The binder covers a largely helical surface of the cell division protein ZapA from Bacteroidia, where leucines, a phenylalanine and a histidine lie among charged side chains. All structures and effects on binding described here are computed predictions, not laboratory measurements.

ZapA sequence: MDIKNEELRDVCVEALDCLNKPGNGAYDELKSKLEYVIGSYNYDKNPVGLFEIGHLALAALEEISADKPRKVKKVLLKNLKESLLQKVEA

Starting nanobody (VHH): QLQLVESGGGLVQAGGSMRLSCAASGSISGYIVGWHRQAPGKQRELVAAILGDVTRYDDSVKGRFTISRDNTKNTVYLQMNSLKVEDTAVYYCARGYAIGPYGYDYWGQGTQVTVSS

Predicted starting complex, target first:
């Protein structure tokens, strides 16, 4: 089990939960992609989709935070960036 | 197609300082930008990476190197202080979604840094 990839998956789940809150309906396509890559990771433990869609989630959460800062916890943004910056060993 | 151009390398004495620049021909906003280095006969290794306001450093350079970005110039910098002979390498910048060969979609051509004793 790769602890760093499990952390990325968990923070992607938290990002999805944030996007599912009322008022965030403009991100339905992103929510579907997040659900898919989380499920895909849980199945085969390949984190490639988590990294790609995680960056899209970060962009969306930063957009929401810029408009309505109280809708997005600062710690979520920090944890997502840190998880995305992890070194992926071959 | 995005181009990354490293500059600022050269010869410097041990203990000295140098700043590298990685200029992008397009946006780097929202992407990881990383500095890697490759010494003769060694594998390319991570030096530092940045995503937004969050940074990561290899342990061998912590406290001596600082990565930063200027989004108005689409440029990432590596400030290198207290240089050591073992810092001698070709330094490459790269952009992508994850640190490593499968996460970067663009690499620069590299700039040589040589630290003399």
């Amino acid at each position: 089990m790769d602890i760093k990839n499990e952390e990325l998956r968990d923070v992607c789940v938290e990002a999805l939960d944030c996007l599912n809150k009322p008022g965030n309906g403009a991100y339905d396509e992103l929510k579907s992609k997040l659900e898919y890559v989380i499920g895909s990771y849980n199945y085969d433990k390949n984190p490639v989709g988590l990294f790609e869609i995680g960056h899209l989630a970060l962009a969306a959460l930063e957009e929401i935070s810029a408009d309505k800062p109280r809708k997005v916890k600062k710690v979520l943004l920090k944890n997502l960036k840190e998880s995305l910056l992890q070194k992926v060993e071959a | 197609q995005l181009q990354l151009v490293e500059s600022g390398g050269g010869l410097v004495q041990a203990g000295g300082s140098m700043r590298l620049s990685c200029a992008a021909s397009g946006s780097i906003s929202g992407y990881i930008v990383g500095w890697h280095r490759q010494a003769p006969g060694k594998q390319r290794e991570l030096v530092a990476a940045i995503l937004g306001d969050v940074t990561r450093y290899d342990d061998s350079v912590k406290g001596r190197f600082t990565i930063s970005r200027d989004n108005t110039k689409n440029t990432v910098y590596l400030q290198m202080n207290s240089l050591k002979v073992e810092d001698t390498a070709v330094y490459y910048c790269a952009r992508g979604y994850a640190i490593g060969p499968y996460g970067y979609d663009y690499w620069g051509q590299g700039t040589q840094v040589t630290v003399s004793s």

Numbering runs sequentially along each chain, not by an antibody scheme. Replacements are always in the binder, whose three loops, CDR1, CDR2 and CDR3, gather around target His55 and Leu85.

The first design changes leucine 51 to methionine and valine 54 to lysine in CDR2. Leu51 rests against target His55, Leu58, Lys81, Leu84 and Leu85, and Val54 against Lys81, Glu82 and Leu85. The predicted affinity conferred by this pair falls far below that of the running best, here the starting nanobody. No reliable pose emerges. The replacements may disturb a snug hydrophobic fit while bringing positive charge near target Lys81.

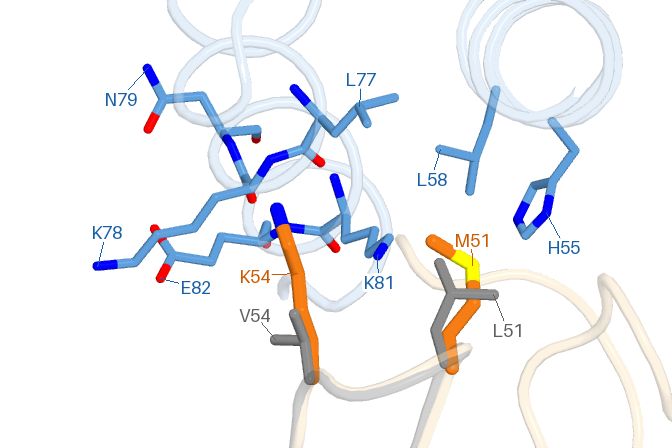
Leucine 51 to methionine and valine 54 to lysine, overlaid on the earlier pose, with old side chains gray, new ones orange, and target residues including His55, Leu58 and Lys81 blue. Only one of the repeated predictions is pictured each time, with dashes for its possible hydrogen bonds; a bond that most other predictions lack is treated as absent in the text.

The next design changes alanine 49 to isoleucine and arginine 56 to glutamine in CDR2, and glycine 96 to tyrosine in CDR3. Ala49 grazes target Leu85, and Gly96 grazes His55. Arg56 hydrogen-bonds to the target's Leu85 backbone and lies against Gln86 and Lys87. Modelled binding by this variant trails the running best by a wide margin. Its placement is uncertain, though crowding at two formerly small positions is plausible.

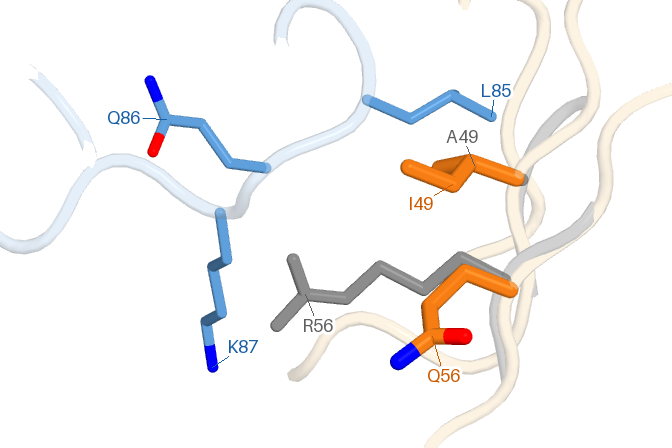
Arginine 56 to glutamine and alanine 49 to isoleucine, overlaid on the earlier pose beside target Leu85, Gln86 and Lys87.

Glycine 30 to histidine in CDR1 comes with tyrosine 97 to isoleucine in CDR3. Both old residues hydrogen-bond through their backbones to target His55, which Tyr97 also leans on. Predicted affinity improves greatly over the running best, and both replacements carry forward. The backbone bonds persist. His30 adds contact with target Ala59 and a hydrogen bond to Glu62, while Ile97 fits against target Phe51, Glu52 and His55. Binder Arg56 loses its packing against Gln86. Broader coverage of the helix probably helps, though neither replacement is tested alone.

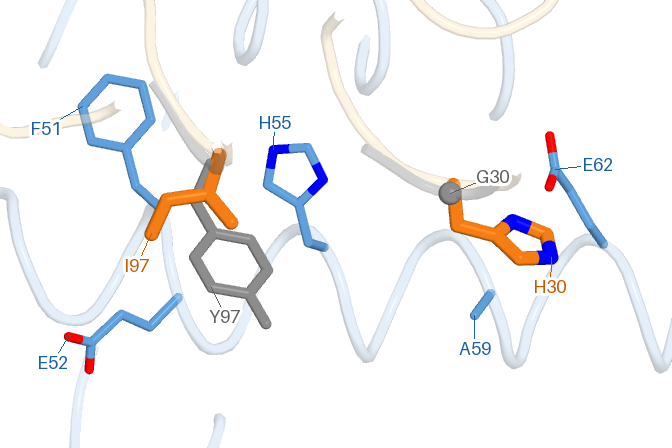
Tyrosine 97 to isoleucine and glycine 30 to histidine, with target Phe51, Glu52, His55, Ala59 and Glu62.

Further along CDR3, a design changes tyrosine 102 to asparagine and tyrosine 104 to phenylalanine. Tyr102 touches target Ala90, while Tyr104 has no lasting contact with ZapA. The computed affinity conferred by the pair exceeds that of the running best, so both are kept. Neither new residue touches the target consistently, and the contacts do not explain the gain.

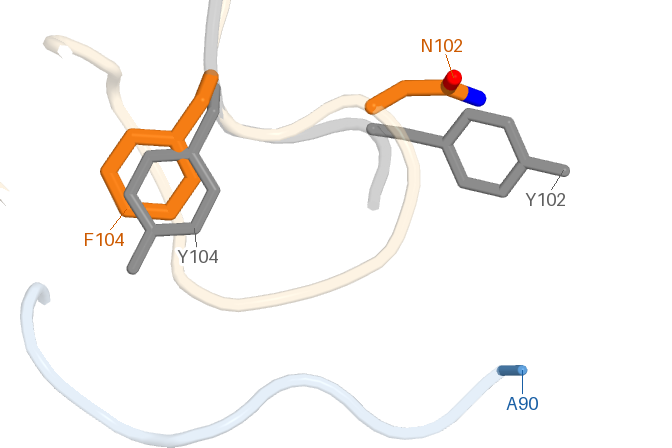
Tyrosine 102 to asparagine and tyrosine 104 to phenylalanine, with target Ala90.

Isoleucine 32 to valine in CDR1 is paired with valine 54 to phenylalanine. Ile32 bridges target His55 and Leu85, and Val54 sits against Lys81, Glu82 and Leu85. Predicted binding falls far behind the running best, which stays unchanged. The variant has no dependable pose. Valine may be too short to bridge at 32, or the ring too bulky at 54.

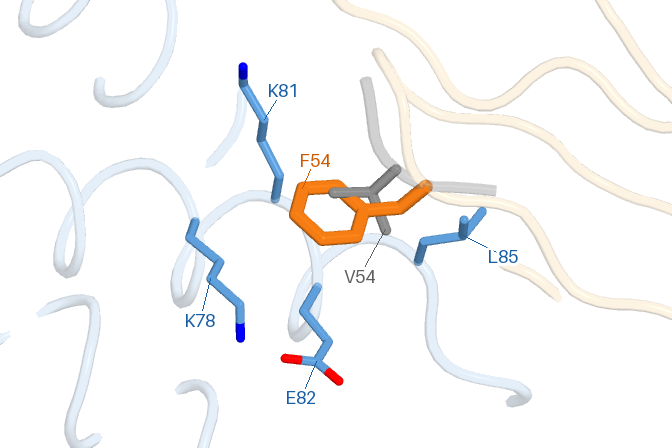
Valine 54 to phenylalanine, with target Lys78, Lys81, Glu82 and Leu85.

The same two positions, which share target Leu85, now take isoleucine 32 to tyrosine and valine 54 to lysine. Expected affinity is sharply diminished versus the running best. Again the binder cannot be placed with confidence. Both new side chains are larger and more polar, which may suit the surface around Leu85 poorly.

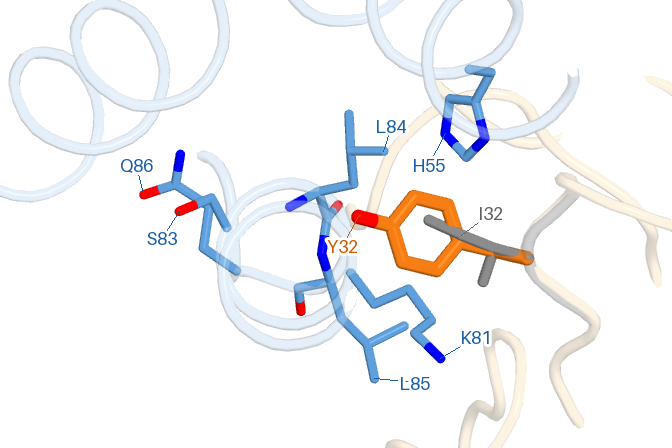
Isoleucine 32 to tyrosine, overlaid on the earlier pose near target His55, Leu84 and Leu85.

Another design combines histidine 30 to isoleucine with isoleucine 99 to valine and proline 101 to tyrosine in CDR3. His30 holds its backbone bond to target His55 and touches Ala59 and Glu62. Ile99 lies against target Leu85 and Lys87 and pairs backbones with Val88, while Pro101 touches Ala90. The predicted affinity conferred by the three exceeds that of the running best, and all carry forward.

Ile30 keeps the His55 bond and Ala59 contact, and Val99 only brushes Leu85. Tyr101 hydrogen-bonds to target Asn5 and rests on Pro47 and Phe51. In CDR2, Thr55 gains a backbone hydrogen bond to target Lys87, and Arg56 bonds to the Leu85 and Gln86 backbones and is no longer near the like charge of target Lys4. Tyrosine plausibly suits its patch by offering both a ring and a polar tip, but the credit cannot be divided.

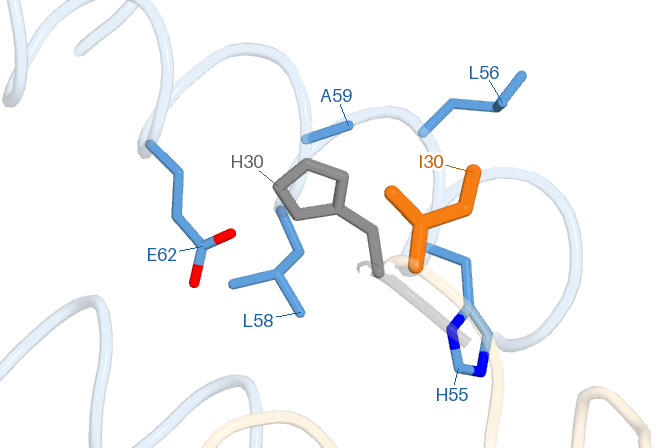
Histidine 30 to isoleucine, with target residues including His55, Ala59 and Glu62.

Leucine 51 to threonine comes with isoleucine 97 to lysine. Leu51 nestles among target His55, Leu58, Lys81, Leu84 and Leu85, while Ile97 covers target Phe51, Glu52 and His55. Modelled binding by this variant lags far behind the running best, and no trustworthy pose results. A small polar residue and a charged one probably substitute poorly for two well-packed hydrophobic side chains.

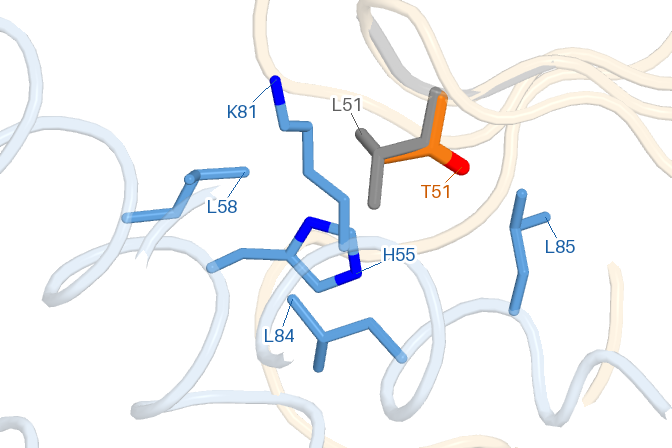
Leucine 51 to threonine, overlaid on the earlier pose among target His55, Leu58, Lys81, Leu84 and Leu85.

Within CDR2, a design changes glycine 52 to alanine and valine 54 to asparagine. Gly52 skims target Lys81, and Val54 contacts Lys81, Glu82 and Leu85. Predicted affinity is greatly diminished versus the running best. The pose is too uncertain to assign contacts. Asparagine may be too polar beside Leu85, or the loop may need glycine's backbone freedom.

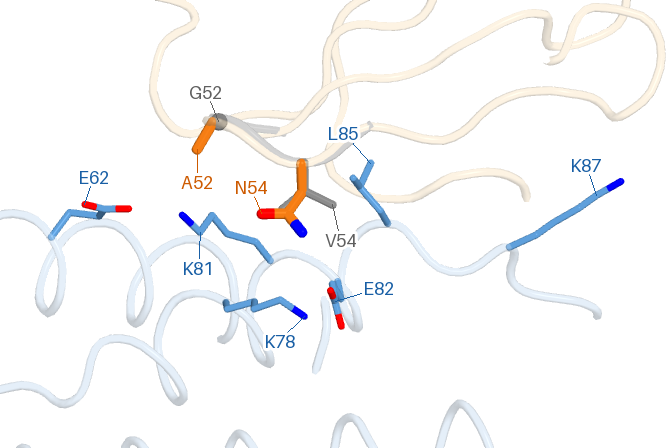
Valine 54 to asparagine and glycine 52 to alanine, with target residues including Lys81, Glu82 and Leu85.

One design spans all three loops, with isoleucine 30 to aspartate, arginine 56 to lysine and tyrosine 101 to arginine. On the target, Ile30 meets His55 and Ala59, Arg56 the Leu85 and Gln86 backbones, and Tyr101 the patch of Asn5, Pro47 and Phe51. The computed affinity conferred by these replacements is far below that of the running best. Asp30 retains only the backbone bond to His55, Lys56 grazes Leu85, and Arg101 finds no stable partner. Lysine's charge apparently cannot stand in for arginine's forked hydrogen-bonding group, though any of the three losses could matter.

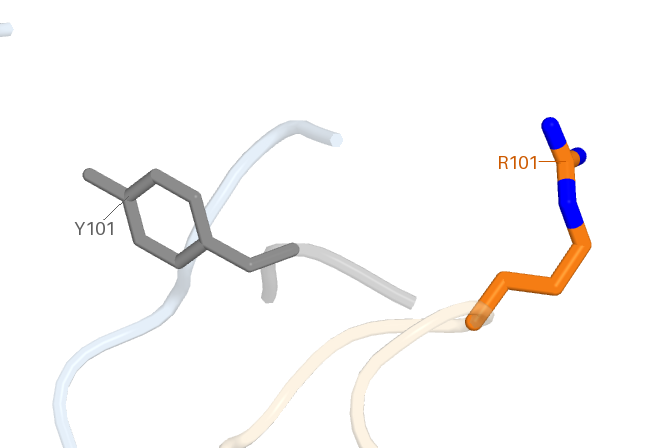
Tyrosine 101 to arginine, with the old binder overlaid on the new pose and no target residue close enough to draw.

Serine 29 to glycine in CDR1 accompanies isoleucine 97 to arginine. Ser29 makes no consistent contact, whereas Ile97 lies across target Phe51, Glu52 and His55. Predicted binding trails the running best by a large margin. Arg97 keeps only the His55 contacts, forming no salt bridge with Glu52. Binder Thr55 and Arg56 lose their bonds to target Lys87 and Gln86. Lost packing at 97 is the likelier cause, although glycine could also loosen CDR1.

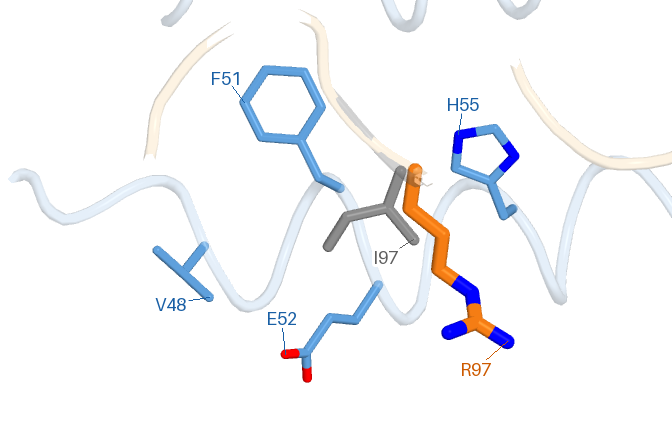
Isoleucine 97 to arginine, with target Val48, Phe51, Glu52 and His55.

Next come glycine 52 to aspartate and tyrosine 101 to asparagine. Gly52 lightly touches target Lys81, and Tyr101 engages Asn5, Pro47 and Phe51. Modelled affinity drops steeply from the running best. Asp52 forms a salt bridge with target Lys81 but approaches the like charge of Glu62, and Asn101 merely brushes target Val88, Glu89 and Ala90. Binder Val99 gains contacts with target Lys87 and Val88, while the CDR2 bonds to Lys87 and Gln86 disappear. The salt bridge seems unable to offset the repulsion and the vacated tyrosine patch.

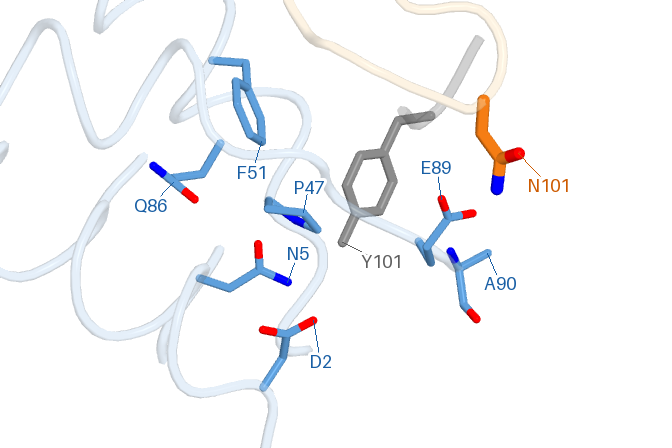
Tyrosine 101 to asparagine, with target residues including Asn5, Pro47, Phe51 and Ala90.

A further design joins serine 29 to glycine, isoleucine 32 to valine and tyrosine 101 to glutamate. Ser29 has no regular partner, Ile32 spans target His55 and Leu85, and Tyr101 occupies its patch beside target Phe51. The expected affinity conferred by the set falls far short of the running best. Val32 reaches only Leu85, Glu101 holds no contact, and binder Ile97 slips off Phe51. The same two CDR2 bonds vanish. Thinner packing over His55 and Phe51 probably contributes.

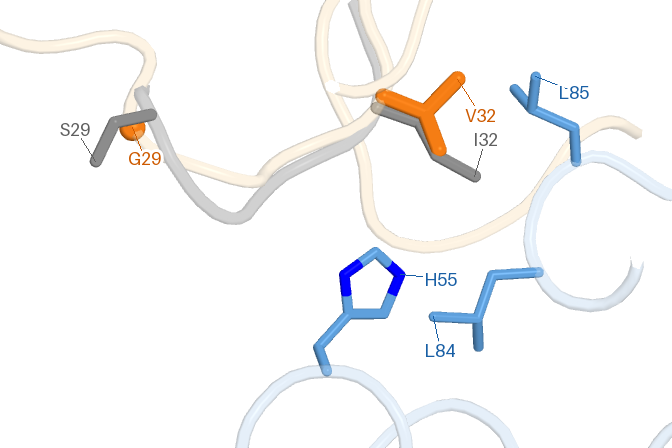
Isoleucine 32 to valine and serine 29 to glycine, with target His55, Leu84 and Leu85.

Isoleucine 30 to asparagine and isoleucine 97 to asparagine are combined with tyrosine 101 to glutamate. Ile30 touches target Ala59, and Ile97 and Tyr101 share target Phe51. Computed binding by this variant is much weaker than that of the running best. Asn30 preserves the old contacts, but Asn97 retains only His55 and Glu101 disengages. Binder Thr55 and Arg56 also lose their hydrogen bonds to the target. These polar side chains appear ill suited to covering the Phe51 ring.

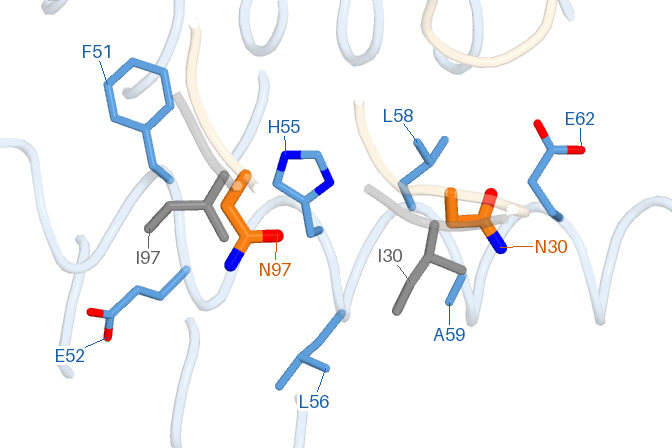
Isoleucine 97 to asparagine and isoleucine 30 to asparagine, with target residues including Phe51, His55 and Ala59.

Within CDR1, a design changes isoleucine 30 to asparagine and isoleucine 32 to valine. Both old residues meet target His55, with Ile30 also touching Ala59 and Ile32 touching Leu85. Predicted affinity is heavily diminished versus the running best. Asn30 keeps those contacts, but Val32 and binder Leu51 both lose His55. Binder Ala98 and Val99 gain contacts with target Leu84, as the CDR2 bonds to Lys87 and Gln86 lapse. Shortening residue 32 may unsettle the central packing, though a cost from asparagine cannot be excluded.

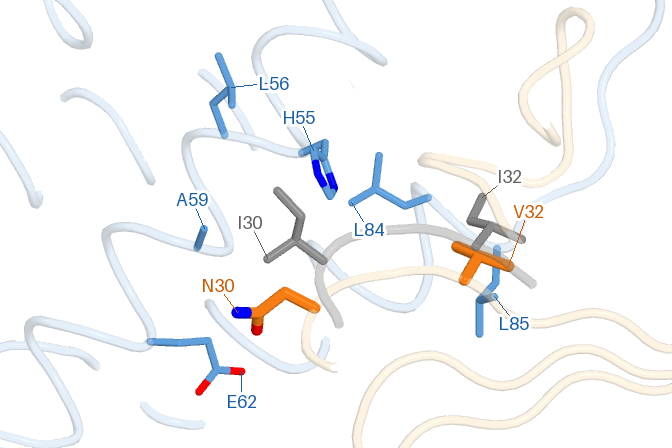
Isoleucine 30 to asparagine and isoleucine 32 to valine, with target residues including His55, Ala59 and Leu85.

Isoleucine 32 to leucine comes with isoleucine 50 to threonine and arginine 56 to leucine in CDR2. Ile32 bridges target His55 and Leu85, Ile50 grazes Leu85, and Arg56 bonds to the Leu85 and Gln86 backbones. The modelled affinity conferred by the three trails far behind the running best. Both new leucines touch only target Leu85, and Thr50 has no lasting contact. Branching seems to matter at 32, and a leucine side chain cannot supply arginine's hydrogen bonds.

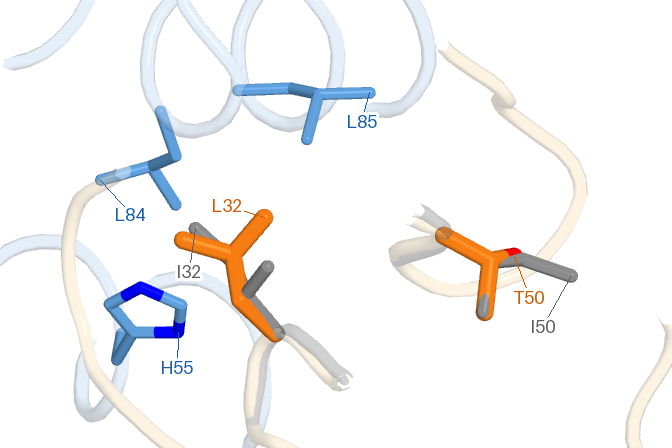
Isoleucine 32 to leucine and isoleucine 50 to threonine, with target His55, Leu84 and Leu85.

The best design overall is the seventh, which has a confidently modelled interface and is predicted to bind far better than the start. Its net replacements are glycine 30 to isoleucine, tyrosine 97 to isoleucine, isoleucine 99 to valine, proline 101 to tyrosine, tyrosine 102 to asparagine and tyrosine 104 to phenylalanine.

Final sequence: QLQLVESGGGLVQAGGSMRLSCAASGSISIYIVGWHRQAPGKQRELVAAILGDVTRYDDSVKGRFTISRDNTKNTVYLQMNSLKVEDTAVYYCARGIAVGYNGFDYWGQGTQVTVSS

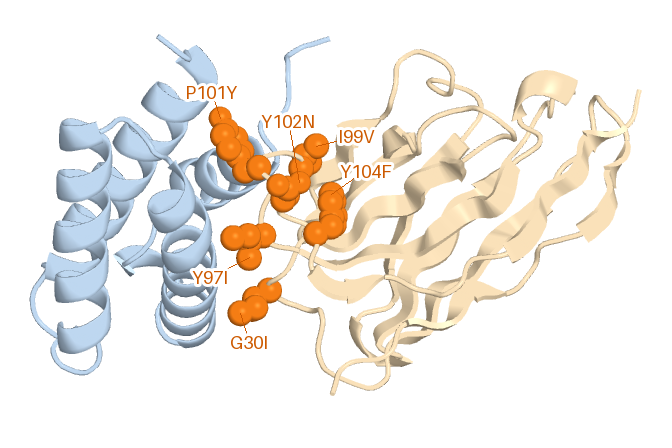
The whole final complex, with ZapA pale blue, the binder pale orange, and side chains that differ from the start as orange spheres.

Against this target, the predictions favor a closely fitted aliphatic core of binder Ile32, Leu51 and Val54 around target Leu85, with the first two also reaching His55. They favor isoleucine at binder positions 30 and 97, where the backbones bond to target His55 and the side chains cover Ala59 and Phe51, and tyrosine at 101 for the patch of Asn5, Pro47 and Phe51. Polar contacts complete the interface: binder Asp53, never varied, pairs with target Lys81, Thr55 bonds to Lys87, and Arg56 holds the Leu85 and Gln86 backbones. Because replacements come in groups, each preference is an inference. The predictions argue against reshaping the core side chains, replacing Gly52 or Arg56, and putting charged or small polar residues at 30, 54, 97 or 101.